# Designing a nanobody against a DNA primase/polymerase domain protein

The target is a Streptomycetaceae protein containing a bifunctional DNA primase/polymerase N-terminal domain. Its modelled binding site spans several strands and loops, mixing hydrophobic and aromatic side chains with charged ones.

Target sequence, possibly a single domain: MNAEAAPNDEPAAYPAAASPHAHAHPHAPLPYRPDWVPTSGHQLSRTGVQFDAVRIAGLRAEEVADELAAETGGAAGPIIREAVGQRWMYFLCPPGSAAGYRWPPGIMRLGGTSTSVGYVGVPALHGDTWPLAWYSRPSEQSRFVDPALLYATLCRLVGWRPLKEPC

Starting nanobody: QVQLQESGGGLVQPGGSLRLSCAASGFTFSDASMSWVRQAPGEGREWVSVIAPNSDSGYYVDSVKGRFTIARDNVKNTLYLLMDSLKSDDTAVYYCAKAEGDPFFNGFKYWGQGTQVTVSS

In silico complex, binder last:
């Protein structure tokens, strides 16, 4: 569902007073936006190509995300929230990286397999993206959620102890 | 085994109409949110519409509002997309799609083979 796609763009941080002879300042960094993050609205992206996704529901997902943020000093990596229904959250990990874990019951990995093609809607960084939003944005310092840290955090919070170690 | 099979695509002139169908099996259809997604030539996949299990109304991407109607028949386990006032920009392969479990909008895992809709004069 894309019921709230915004037709109007609002520039997030457009300089109002650029000189007609001035070009970009020599030290201004470019805003970080991965190629798979759209410029407006939201767009379906195939899992297993640019990222794997680990899906966690509701209040559990918020607890996991907040713990990751605390453990990483605010650099948890990209986490998408669906604002309707069970408020599912999608933790985006490097492609292929989430496959090596025995995730607890109720946790779903969306990645690439020879028998399955998953897609996750990715919101833009700015503008109206409802009902998707970034709970935590990608950054150059944290381009993905660390799947080992996510797994360890989740296991601790839910008391999950698999029969053998993660990969 | 979740199976989705689309049908009803074809060639139509601008302003024309089509009805797409999606036959579903391998899950409790009446409990699932169901979506239509399309892929234009050379483009990524764009969500088009979703209908919830307990609703007789759907949600639509802005470009099709007022022209497309999503519907479901829980007795026949069939999802429909009624497309009116078709435009050349509607040319795409249309897919029936379903998430695993009960996400309403996102996390699509199950797909049909797609049905081609071509709008040309």
């Amino acid at each position: 569902m894309n019921a709230e796609a915004a037709p109007n763009d609002e520039p997030a941080a457009y300089p109002a007073a650029a000189s007609p002879h001035a070009h970009a300042h020599p030290h201004a960094p470019l805003p970080y936006r991965p190629d798979w993050v759209p410029t407006s609205g939201h767009q379906l992206s195939r899992t297993g190509v640019q990222f794997d996704a680990v899906r966690i529901a509701g209040l559990r997902a918020e607890e996991v995300a907040d713990e990751l943020a605390a453990e990483t000093g605010g650099a948890a990596g990209p986490i998408i929230r669906e604002a309707v229904g069970q408020r599912w959250m999608y933790f985006l990990c490097p492609p292929g990286s989430a496959a090596g874990y025995r995730w607890p019951p109720g946790i779903m990995r969306l990645g690439g397999t020879s028998t399955s093609v998953g897609y996750v809607g990715v919101p833009a960084l700015h503008g109206d993206t409802w009902p998707l939003a970034w709970y935590s944005r990608p950054s150059e310092q944290s381009r993905f959620v660390d799947p080992a840290l996510l797994y360890a955090t989740l296991c601790r919070l839910v008391g999950w102890r698999p029969l053998k170690e993660p990969c | 085994q979740v199976q989705l099979q689309e049908s009803g695509g074809g060639l139509v002139q601008p302003g024309g109409s089509l009805r797409l169908s999606c036959a579903a099996s391998g899950f409790t259809f009446s409990d699932a949110s169901m979506s239509w997604v399309r892929q234009a030539p050379g483009e990524g996949r764009e969500w088009v519409s979703v209908i919830a299990p307990n609703s007789d109304s759907g949600y639509y991407v802005d470009s099709v509002k007022g022209r497309f109607t999503i519907a479901r028949d829980n007795v026949k386990n069939t999802l429909y997309l009624l497309m009116d006032s078709l435009k050349s920009d509607d040319t795409a392969v249309y897919y029936c799609a379903k998430a695993e479990g009960d996400p309403f909008f996102n996390g699509f895992k199950y797909w049909g083979q797609g049905t081609q809709v071509t709008v040309s004069s």

Numbering runs sequentially along each chain, not by an antibody scheme. The site includes target L44, R55, E82, W88, Y90 and Y119 in strands, and V84, W130 and P131 in loops. The starting binder meets it mainly through its third complementarity-determining loop, CDR3.

All structures and binding effects here are predicted by computation rather than measured. Each design modifies the current lead, initially the starting nanobody, and is compared with it.

## Design 1

Problem: What follows from changing P to G at position 103 and F to P at position 104, both in CDR3?

Solution: The design ranks higher and becomes the current lead. The pose shifts, and P104 takes over the old proline's place against target R55 and W88, while G103 only grazes the target. F104's backbone hydrogen bond to target E82 goes, but binder Y59 and F105 pick up its contact with V84. Flexible glycine may help seat the proline ring against the tryptophan, though neither change is tested alone.

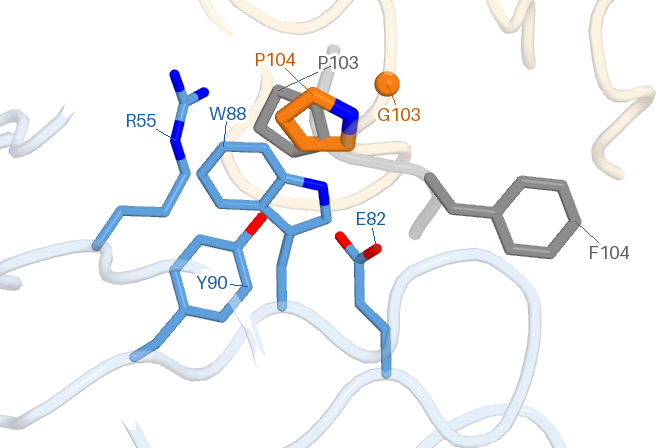
P to G at 103 and F to P at 104 near target R55, E82, W88 and Y90, with the old binder overlaid on the new pose (old side chains gray, new orange, target blue). Throughout, dashed lines are the polar contacts of just the one model drawn; some don't hold up in repeat predictions, and the text doesn't count them.

## Design 2

Problem: How does N to M at position 106, in CDR3, fare?

Solution: It ranks far lower. N106 hydrogen-bonds through its backbone to target E82 and Y90, and through its side chain to the backbone of G121. Methionine, lacking the amide, keeps E82 and L132 but loses Y90, V120 and G121. This spot appears to need a precisely placed polar group.

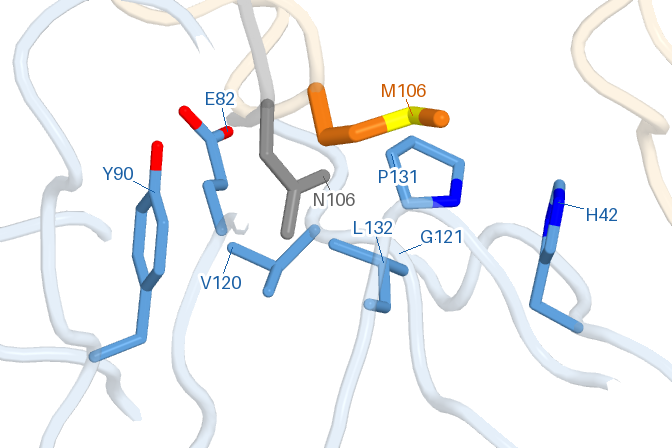
N to M at 106, with target E82, Y90, G121 and L132.

## Design 3

Problem: What does E to Y at position 100, in CDR3, do?

Solution: The rank is about level, so the current lead stays. Both residues rest against target M108 and hydrogen-bond to R55 through their backbone, contacts that need no negative charge.

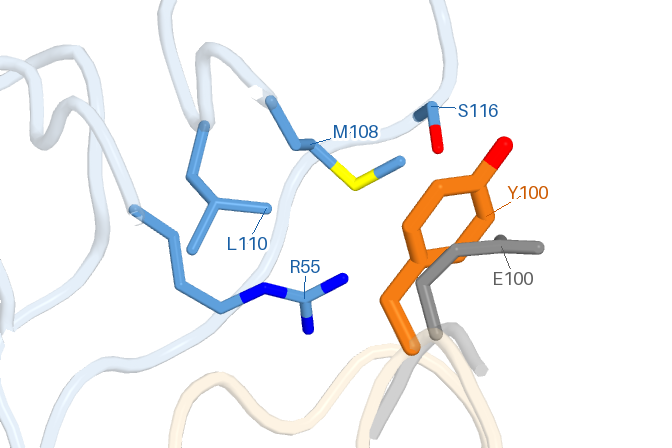
E to Y at 100, beside target R55 and M108.

## Design 4

Problem: What happens with N to K at position 106?

Solution: The design ranks far lower and cannot be placed reliably on the target. Long, charged lysine probably cannot reproduce asparagine's hydrogen bonding beside hydrophobic target V120 and L132.

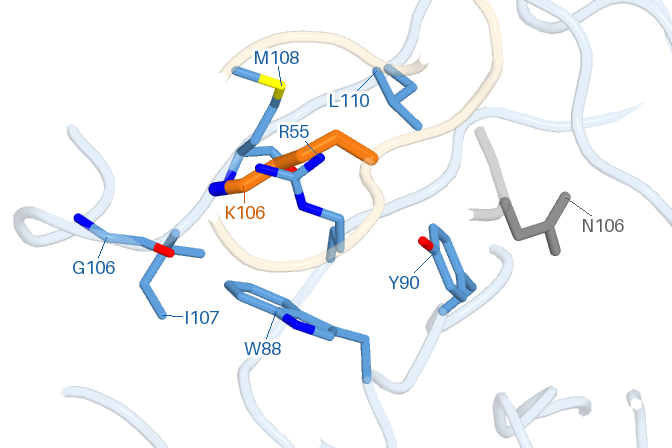
N to K at 106, overlaid on the earlier pose, with target R55, W88, Y90 and M108.

## Design 5

Problem: What comes of pairing Y to E at position 59, in CDR2, with P to M at position 104?

Solution: Together they rank far lower. Y59 lay against target V84 and W130, whereas E59 finds no lasting partner. M104 leaves target R55 and W88 and only brushes E82, which loses its hydrogen bond to binder F105. Either change could be responsible.

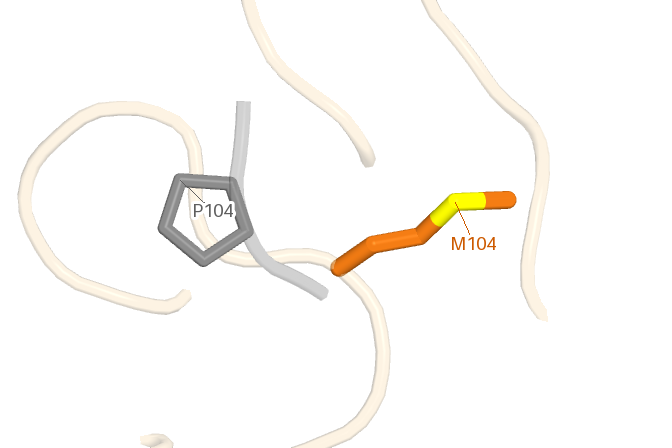
P to M at 104, with the old binder overlaid on the new pose and no target residue near enough to draw.

## Design 6

Problem: Where does P to R at position 104 rank?

Solution: It ranks far lower, with no dependable pose. Proline sat against target R55 and W88, so arginine may both loosen the loop and bring two positive charges together.

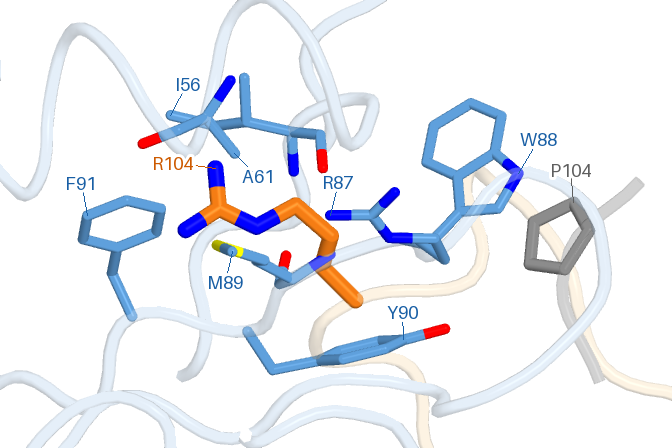
P to R at 104, overlaid on the earlier pose, with target R87, W88 and Y90.

## Design 7

Problem: What is the effect of N to S at position 106?

Solution: This design ranks far lower. In a shifted pose, serine adds side-chain hydrogen bonds to target E82 and Y90 but loses G121 and L132. Binder Y59 also leaves target V84 and W130. The particular hydrogen-bond partner seems to matter more than polarity alone.

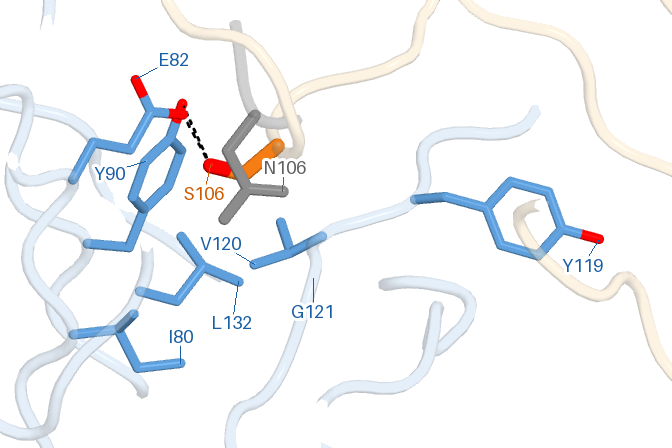
N to S at 106, among target E82, Y90, V120 and G121.

## Design 8

Problem: How do E to W at position 100 and N to I at position 106 fare together?

Solution: The pair ranks far lower. W100 spreads over target M108, L110 and G118 but drops the backbone bond to R55. I106 touches target H42, P131 and L132, without bonding to Y90 or G121. The earlier changes at 106 make isoleucine a plausible cause, but its share is not isolated.

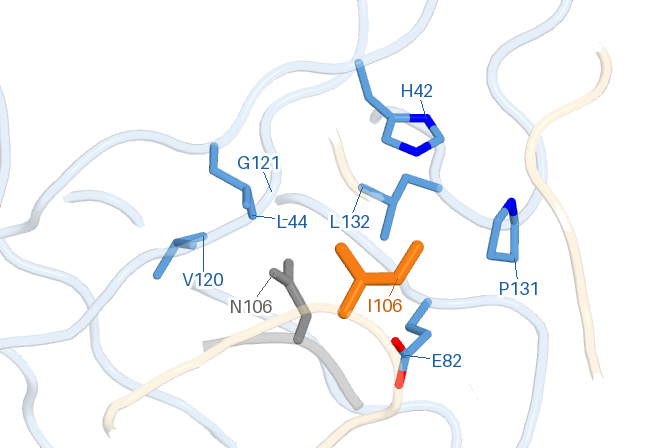
N to I at 106, near target H42, E82, P131 and L132.

## Design 9

Problem: What does F to P at position 108, in CDR3, do?

Solution: It ranks far lower, and its placement is uncertain. F108 touched target L44 and made a backbone-to-backbone hydrogen bond with Y119. Proline restricts the backbone and has no amide hydrogen, which may prevent that pairing.

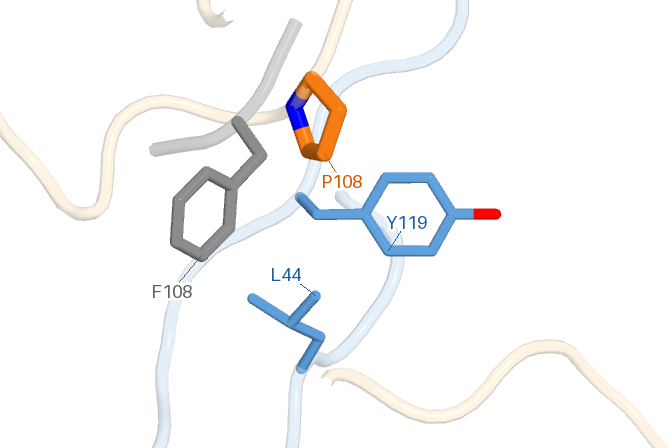
F to P at 108, with target L44 and Y119.

## Design 10

Problem: How does E to D at position 100 compare?

Solution: Aspartate ranks higher and is carried forward. It keeps the backbone bond to target R55 and the contact with M108, while binder N106 now also nestles against target G121. The shorter acid may let the loop settle, but its own contacts do not explain the gain.

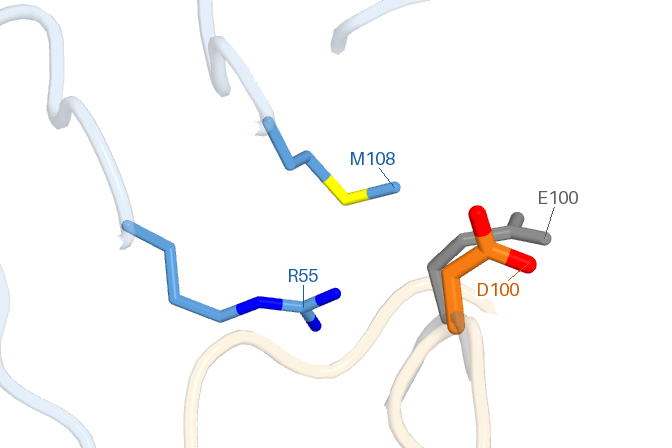
E to D at 100, beside target R55 and M108.

## Design 11

Problem: What follows from Y to L at position 59?

Solution: The result ranks far lower. Leucine still meets target W130 and P131, while binder F108 stops resting on target Y119. A flat aromatic ring may suit those target rings better, though the contacts hardly account for so large a drop.

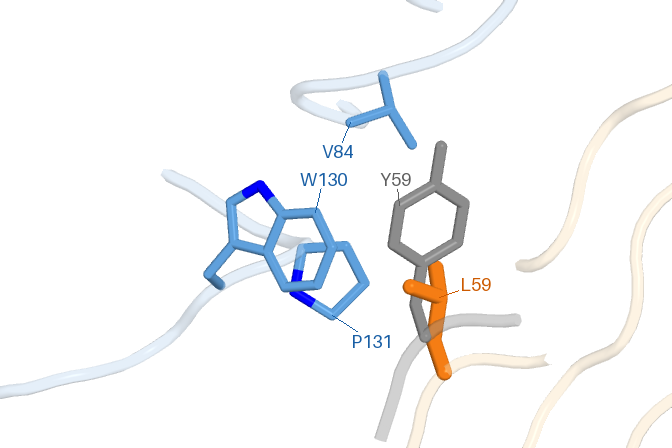
Y to L at 59, near target V84, W130 and P131.

## Design 12

Problem: What happens with G to M at position 107, in CDR3?

Solution: Methionine ranks far lower and yields no trustworthy pose. G107 hydrogen-bonds backbone to backbone with target Y119, and such a close approach probably leaves little room for a side chain.

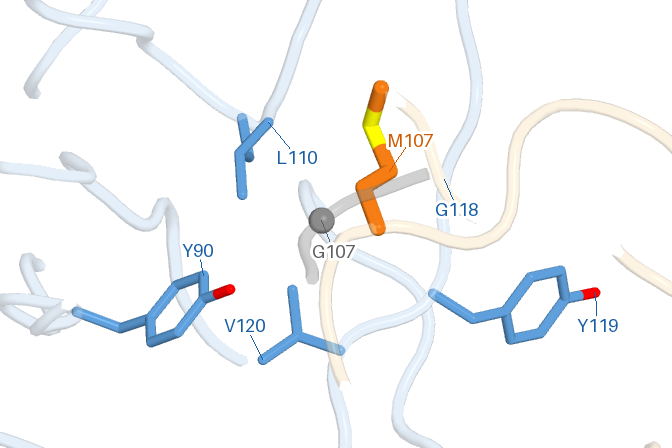
G to M at 107, with target Y90, G118, Y119 and V120.

## Design 13

Problem: Where does F to L at position 108 rank?

Solution: It ranks higher and becomes the current lead. Leucine keeps the contact with target L44 and the backbone bond to Y119, while giving up phenylalanine's packing against Y119. A smaller hydrophobic residue apparently suffices. Elsewhere, binder R45 and N106 lose some packing, but binder D62 no longer lies near target D128, possibly easing repulsion.

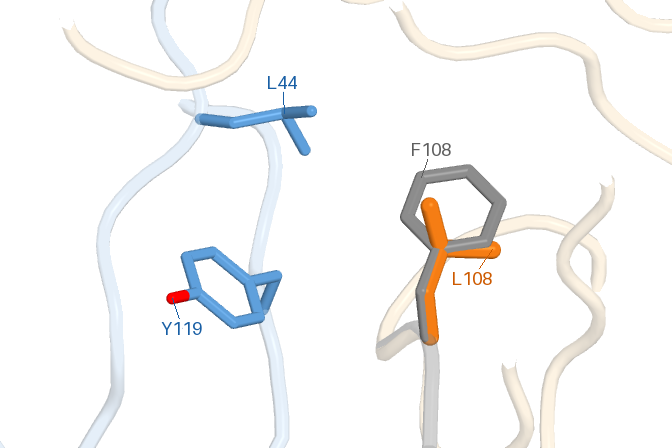
F to L at 108, with target L44 and Y119.

## Design 14

Problem: What is the effect of P to L at position 104?

Solution: The design ranks far lower. Leucine meets target V84 instead of R55 and W88. Binder R45 and W47 rearrange their contacts, and Y59 loses its hydrogen bond to target H42. Hydrophobicity alone seems no substitute for proline's ring.

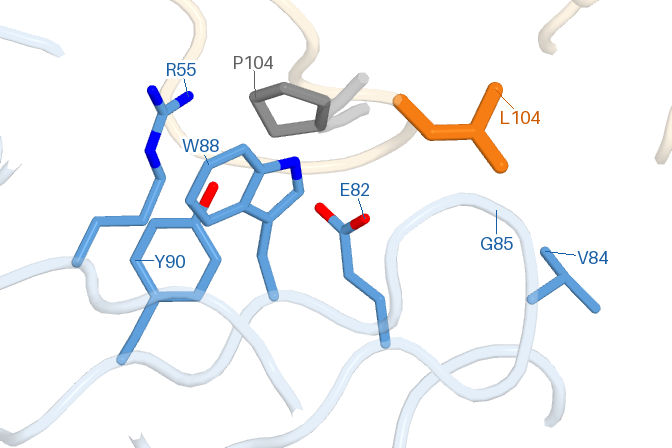
P to L at 104, near target R55, V84 and W88.

## Design 15

Problem: How does K to G at position 109, in CDR3, fare?

Solution: Glycine ranks lower. Lysine lay along target L110 and hydrogen-bonded to the backbone of T115, whereas glycine merely skims V117. Binder G107 also loses its bond to target Y119, perhaps because the loop loosens.

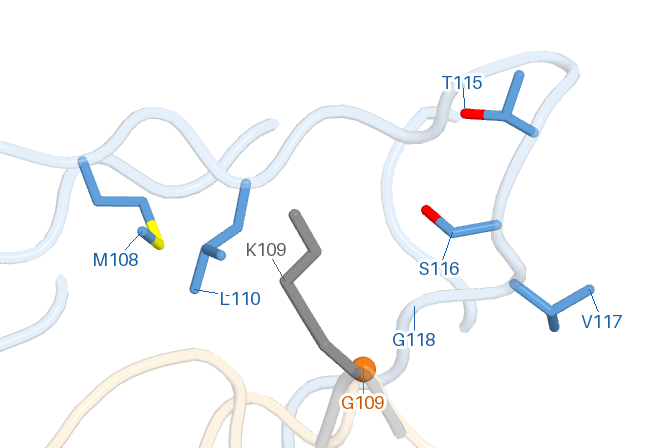
K to G at 109, with target L110, T115 and V117.

## Design 16

Problem: With D100 and L108 now in the binder, what does P to R at position 104 do?

Solution: Again it ranks far lower, without a reliable pose. As before, arginine probably fits poorly where proline meets target R55 and W88.

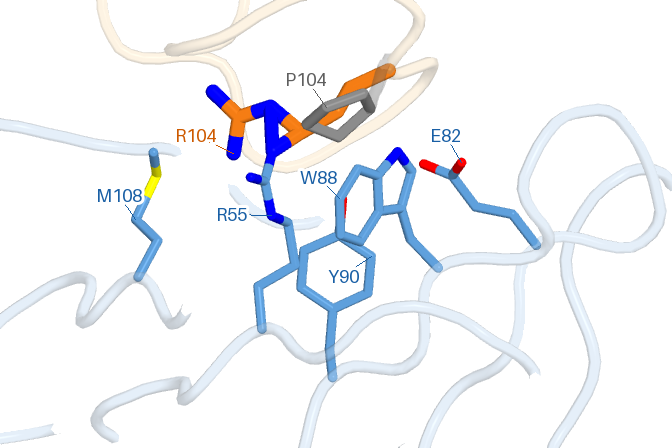
P to R at 104, with target R55, E82 and W88.

## What this target wants from a binder

Design 13 is the best overall, ranking far higher than the start with a confidently predicted interface. It carries E to D at position 100, P to G at 103, F to P at 104 and F to L at 108.

Final sequence: QVQLQESGGGLVQPGGSLRLSCAASGFTFSDASMSWVRQAPGEGREWVSVIAPNSDSGYYVDSVKGRFTIARDNVKNTLYLLMDSLKSDDTAVYYCAKADGDGPFNGLKYWGQGTQVTVSS

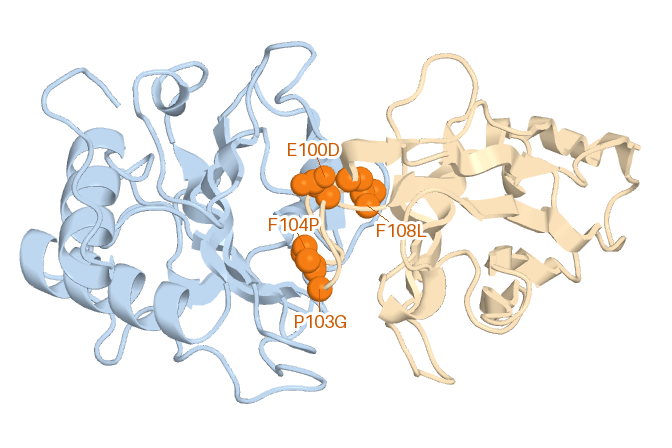
The final complex, with the target pale blue, the binder pale orange and side chains that differ from the start as orange spheres.

The predictions favor a CDR3 that fits closely against the target's strands. That means proline at 104 against target R55 and W88, introduced alongside G103, and asparagine at 106 to bond with target E82, Y90 and G121. Glycine at 107 and leucine at 108 pair with the backbone of target Y119. Aspartate is preferred at 100, and lysine over glycine at 109.

In CDR2, tyrosine at 59 is favored against target H42, W130 and P131. Binder F105 and framework residues V37, R45, W47 and W111 also form the modelled interface, but their alternatives are untested.

The predictions disfavor replacing binder P104 or N106, adding bulk at 107, putting proline at 108, and removing the ring at 59 or the side chain at 109.